# Side-chain replacements in a minibinder against sporulation protein YqfC

Target, YqfC from Caldicellulosiruptor (possibly a single domain of the protein): MKKSKTLKEVIQASQVPREIITNEPRITLIGEDEVVVENHKGLILYEEGLVKINTVRHPLYIKGSGLLIKKMDEEVMVISGRIRSIEYISLNEEKEK

Starting minibinder, 87 residues: DKELKPLSRLKVEVSKQDNGDYDITINVRYSDGEEATLTATMPKDSDETLEEKLEEVYEAILENFNISEMDAKVVFLNVKFKVKELQ

Predicted structure:
């Protein structure tokens, strides 16, 4: 079976849109004690009760107690601890609903 | 010789000078309330690649803070992110 002529079209048939290079944060809460943040842009603040994470959208606030970054690489951050809230509201939490 | 302490707070600031050098300031607070600061300049005019210069920053973090390798990686990645934002 000799099919080397189809390489270029097979690449197009994969249908992986280039515009899906998304910087959208993806947040996964596992139970009440672990949060996985994908597509983060690093930390703004790391404290025992607050982890503030940069994203292409609004800063992400993870609030709780005993917060610890278990793992971090360029794409994924894993935070453990007692998670009380996950908030993505940006500049002023006192703003209108 | 160093006693390792968990981090309780981290702040990283990076700015780019007019000449293209990066100024890096790293402030940590340990779990016992002590604070430490590392300041460094990453020169633009260097024979080293960006990755080699960043490796030197990682080593400096390990040498100047009493933190675990895992915490040092957290600090380092935040420097790396901010440097890359300014390229």

The site comprised target strand residues I44 to E47, L68 to K70 and M72, together with loop residues H40 to L43, E48, N54, D73 and E74. The binder met it with strand 1 and helix 2. All structures and outcomes here came from computational prediction, with no assay behind them. Each design was made from and compared with the baseline, the best design up to that point.

## Design 1: V74M

Binder V74, in helix 2, packed against target I69 and M72. Replacing it with methionine left predicted affinity essentially unchanged, and the baseline was kept. The methionine reached the same residues, suggesting that a longer, flexible hydrophobic chain could adapt to this nonpolar patch.

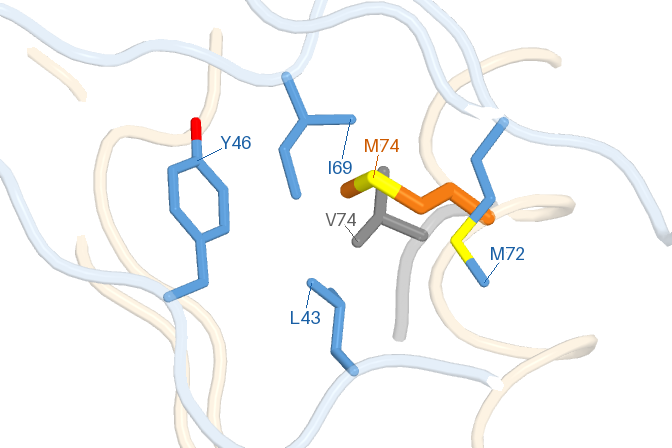
V74M near target L43, Y46, I69 and M72, with the old side chain gray, the new one orange and target residues blue. Here and below, any dashes link polar atoms that lie close in one sampled model; some don't hold up in repeat predictions, and the text doesn't count them.

## Design 2: V74A

The same valine, lying against target I69 and M72, was shortened to alanine. The modelled interface deteriorated, so valine stayed. The variant could not be placed reliably on the target. A lone methyl group probably fell short of the surface that valine and methionine both covered.

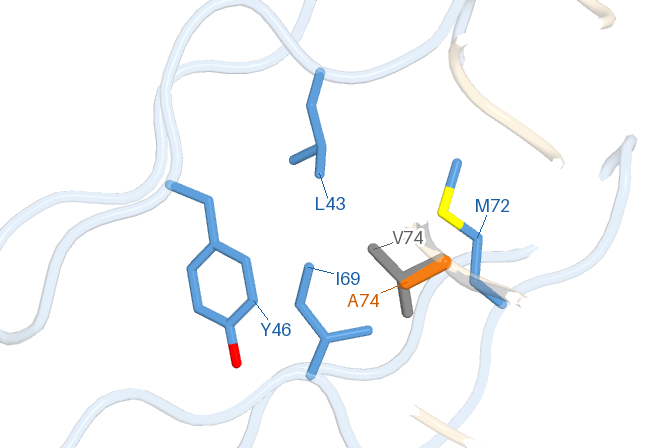
V74A with target L43, Y46, I69 and M72.

## Design 3: F81Y

Binder F81, in helix 2, lay against target H40, K41, G42, M72 and E74. Its replacement by tyrosine had a negative predicted effect and was dropped. No dependable binding arrangement emerged. Tyrosine adds only a hydroxyl, which may have crowded the site or been buried without a hydrogen-bond partner.

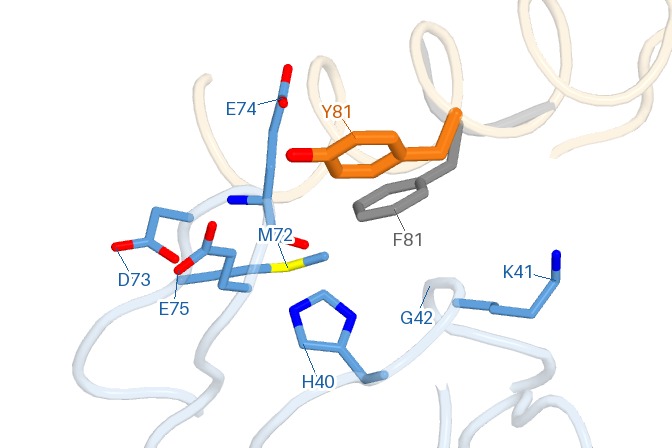
F81Y beside target H40 to G42 and M72 to E75.

## Design 4: R9S

Serine replaced binder R9, a strand 1 residue that rested against target E47. The predicted effect was neutral, and arginine was retained. Serine only grazed target Y46 and E47, while binder M70 settled against target K70. Either the arginine contact contributed little in this baseline, or the new packing offset its loss.

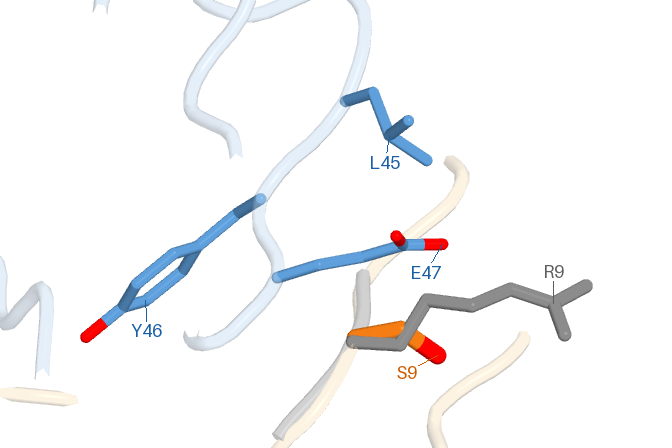
R9S with target L45, Y46 and E47.

## Design 5: L10E

Binder L10, in strand 1, formed a backbone-to-backbone hydrogen bond with target Y46 and also packed against it. With glutamate here, predicted affinity was lower, and the baseline stood. The position of the variant on the target was uncertain. Glutamate can make the same backbone bond, so the likely cost was exchanging nonpolar packing for a charge that prefers water.

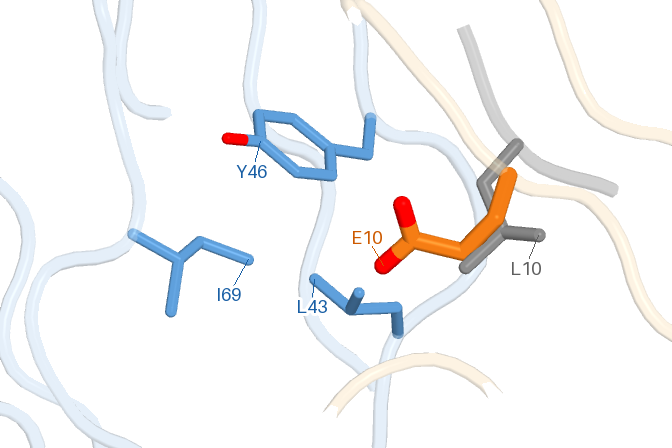
L10E near target L43, Y46 and I69.

## Design 6: L10M

Methionine was next substituted for binder L10, the packing and backbone partner of target Y46. The modelled interface deteriorated, and leucine was kept. The prediction again settled on no clear arrangement. Because methionine is also hydrophobic, the branched shape of leucine appeared to matter as well as its nonpolar character.

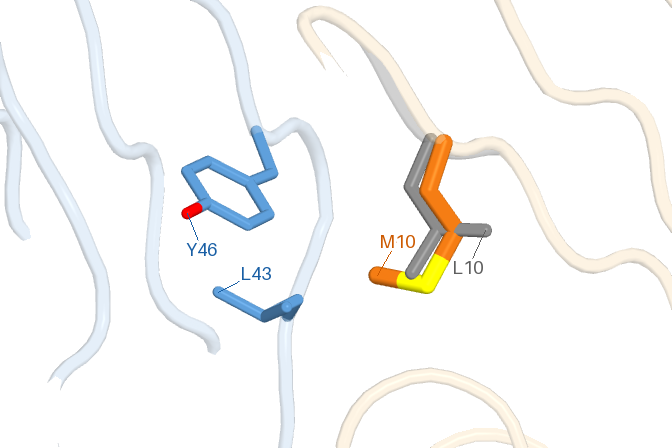
L10M with target L43 and Y46.

## Design 7: K11P, V74L, L77Y and K82R

Binder K11, in strand 1, had no stable target contact. In helix 2, V74 touched target I69 and M72, L77 packed against target M72, D73 and E74, and K82 brushed target L43. Together the four replacements gave lower predicted affinity, and none was kept. The complex was not reliably modelled. Proline can disrupt a strand and the larger helix residues may have crowded the target, but the causes could not be separated.

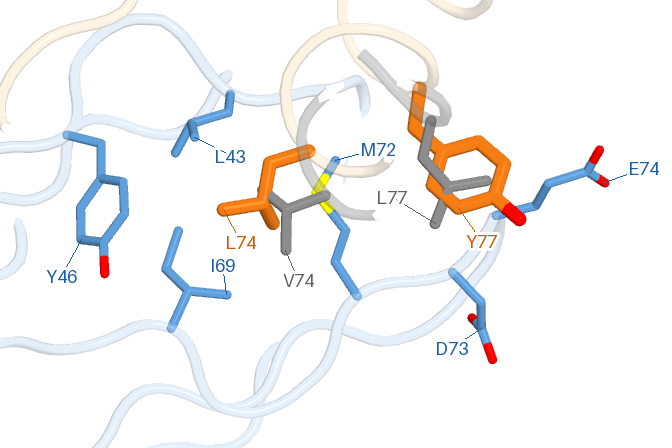
V74L and L77Y with target L43, Y46, I69 and M72 to E74.

## Design 8: V74Y

Tyrosine took the place of binder V74 against target I69 and M72. The predicted effect was negative, leaving the baseline unchanged. No trustworthy placement was found. Taken with the alanine and methionine results, this suggested room for a medium-sized nonpolar chain but not for a rigid ring with a polar tip.

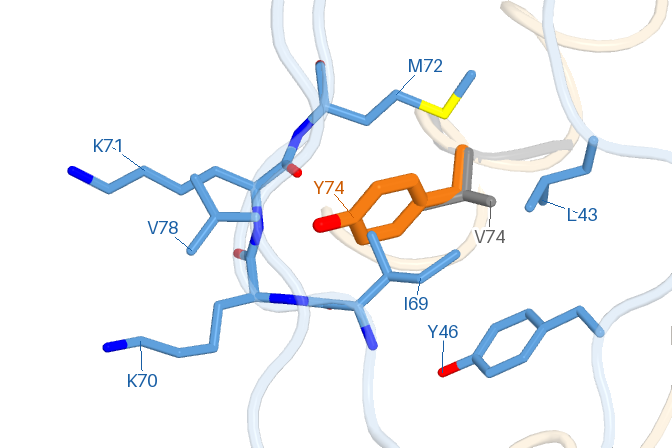
V74Y among target L43, Y46, I69 to M72 and V78.

## Design 9: M70I, K73R, F81Y and K82D

All four replacements lay in binder helix 2. M70, K73 and K82 made only glancing contact with target K70, M72 and L43, respectively, while F81 packed against target H40 to G42, M72 and E74. The modelled interface deteriorated, and the set was discarded. Its binding geometry remained unresolved. F81Y had been unfavorable alone and may have been sufficient here, leaving the other three effects unknown.

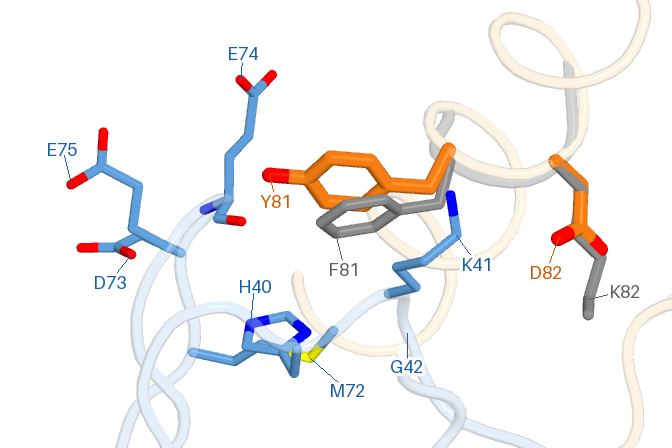
F81Y and K82D beside target H40 to G42 and M72 to E75.

## Design 10: R9S, L10F, N78V and F81H

In binder strand 1, R9 touched target E47 and L10 paired with target Y46. In helix 2, N78 packed against target L43 and hydrogen-bonded to its backbone, and F81 lay against target H40 to G42, M72 and E74. Predicted affinity was lower with all four replaced, so the baseline held. The variant had no well-defined position. R9S had been neutral alone, which pointed toward the other replacements without singling one out.

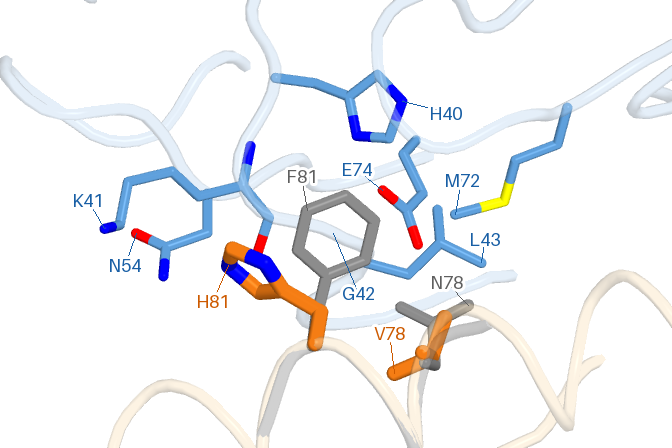
F81H and N78V with target H40 to L43, N54, M72 and E74.

## Design 11: M70K

Binder M70, in helix 2, was in marginal contact with target K70 and was changed to lysine. The modelled interface improved greatly, and this design became the baseline. The new lysine hydrogen-bonded to the backbone of target I69 and packed against target K70. Its amino group can donate to a backbone carbonyl, as methionine cannot, and this bond probably anchored the helix despite the like charge nearby.

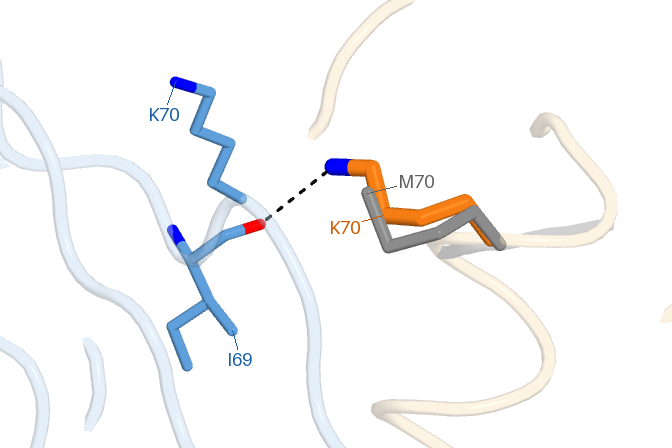
M70K with target I69 and K70.

## Design 12: K53Q

Binder K53, in helix 1, had no persistent contact with the target. Exchanging it for glutamine had a large negative predicted effect, and the M70K baseline was retained. The variant could not be positioned with confidence. Interface contacts did not explain this result, although an indirect effect on the binder's fold or charge was possible.

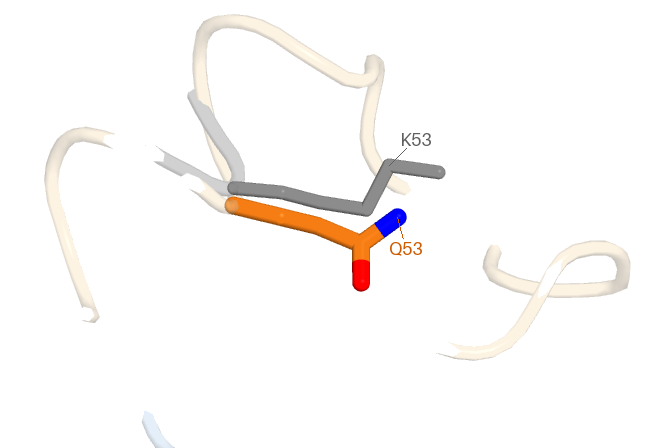
K53Q, with no target residue close enough to be drawn.

## Design 13: K11E, Q17K, V28L and L54F

These replacements altered binder K11 and Q17 in strand 1, V28 in strand 2 and L54 in helix 1, none of which steadily touched the target. Predicted affinity was higher, and all four joined M70K in the baseline.

Binder E11 now packed against target L45, while the other three remained without stable target contacts. Binder L7 also gained packing against target Y46, and binder R9 formed a salt bridge with target E47. Strand 1 thus appeared better seated, through either the local change or adjustments within the binder, but no single replacement could be credited.

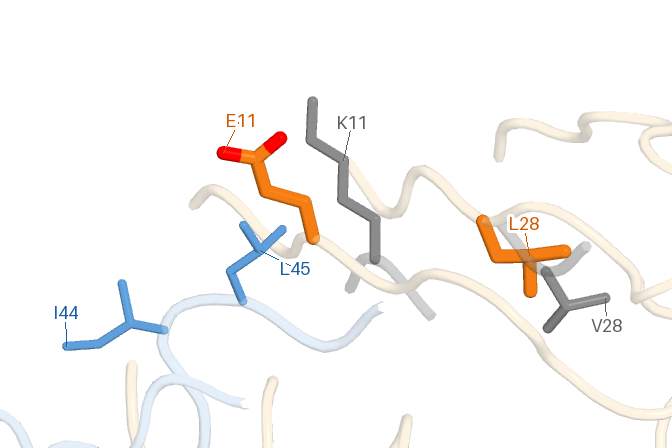
K11E and V28L with target I44 and L45.

## Design 14: R9K, L10F, E59W and N78H

Binder R9 was salt-bridged to target E47, L10 paired with target Y46, and N78 packed against and hydrogen-bonded to target L43. Binder E59, in helix 1, had no regular target contact. With all four replaced, the modelled interface deteriorated sharply, and the baseline was kept. No credible complex was obtained. The rings at positions 10 and 78 may have fitted poorly, but neither was tested alone.

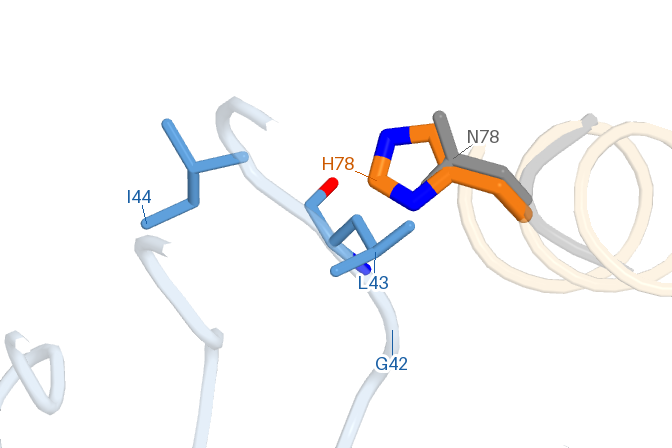
N78H near target G42, L43 and I44.

## Design 15: N78T

Threonine replaced binder N78, the helix 2 residue that packed against target L43 and hydrogen-bonded to its backbone. The predicted effect was positive, and the replacement was carried into the baseline. T78 kept the packing but not the hydrogen bond, and a bond between binder E85 and target N54 also disappeared. A compact side chain with a methyl group may have suited the leucine surface well enough to outweigh both losses.

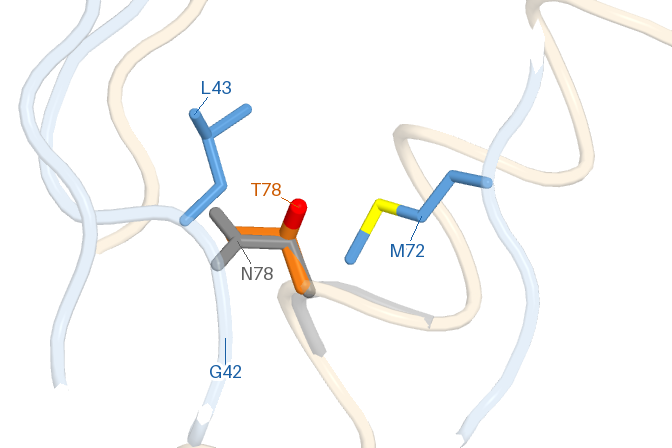
N78T with target G42, L43 and M72.

## Design 16: T78Y

Binder T78, resting against target L43, was enlarged to tyrosine. Predicted affinity was much lower, so threonine remained. The variant's placement was indeterminate. Both asparagine and threonine had been accommodated, which suggested that the space beside target L43 was too tight for a large ring.

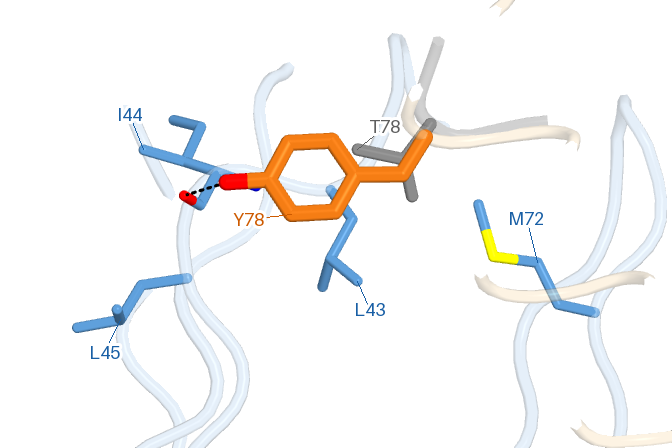
T78Y near target L43, I44, L45 and M72.

## The resulting binder

Design 15 was the best overall, carrying K11E, Q17K, V28L, L54F, M70K and N78T. Its interface was confidently modelled, and its predicted affinity was much higher than that of the starting design.

Final sequence: DKELKPLSRLEVEVSKKDNGDYDITINLRYSDGEEATLTATMPKDSDETLEEKFEEVYEAILENFNISEKDAKVVFLTVKFKVKELQ

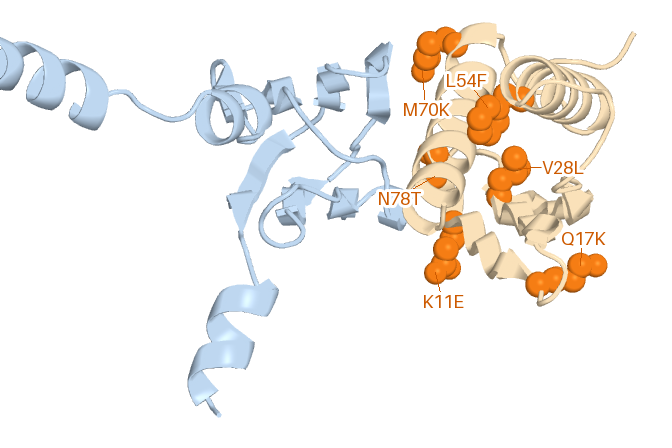
The final complex, with the target pale blue, the binder pale orange and side chains that differ from the start as orange spheres.

## What the predictions favored

Along binder strand 1, the predictions favored leucine at position 10, packed against target Y46 and paired with its backbone. Binder L7 also covered Y46, E11 lay against target L45, and R9 formed a salt bridge with target E47, although serine at position 9 had been tolerated before that bridge appeared.

Along binder helix 2, they favored lysine at position 70 to reach the backbone of target I69, valine or methionine at 74 against target I69 and M72, compact threonine at 78 against target L43, and phenylalanine at 81 against target H40 to G42, M72 and E74. Binder L77, packed on target M72 to E74, and K80, salt-bridged to target E74, completed this face but were never varied alone.

The predictions argued against glutamate or methionine at binder position 10, alanine at 74, and tyrosine at 74, 78 or 81. They also disfavored glutamine in place of binder K53, despite its lack of target contact. Overall, they favored closely sized packing residues, flanked by charged side chains able to reach the target's backbone and acidic groups.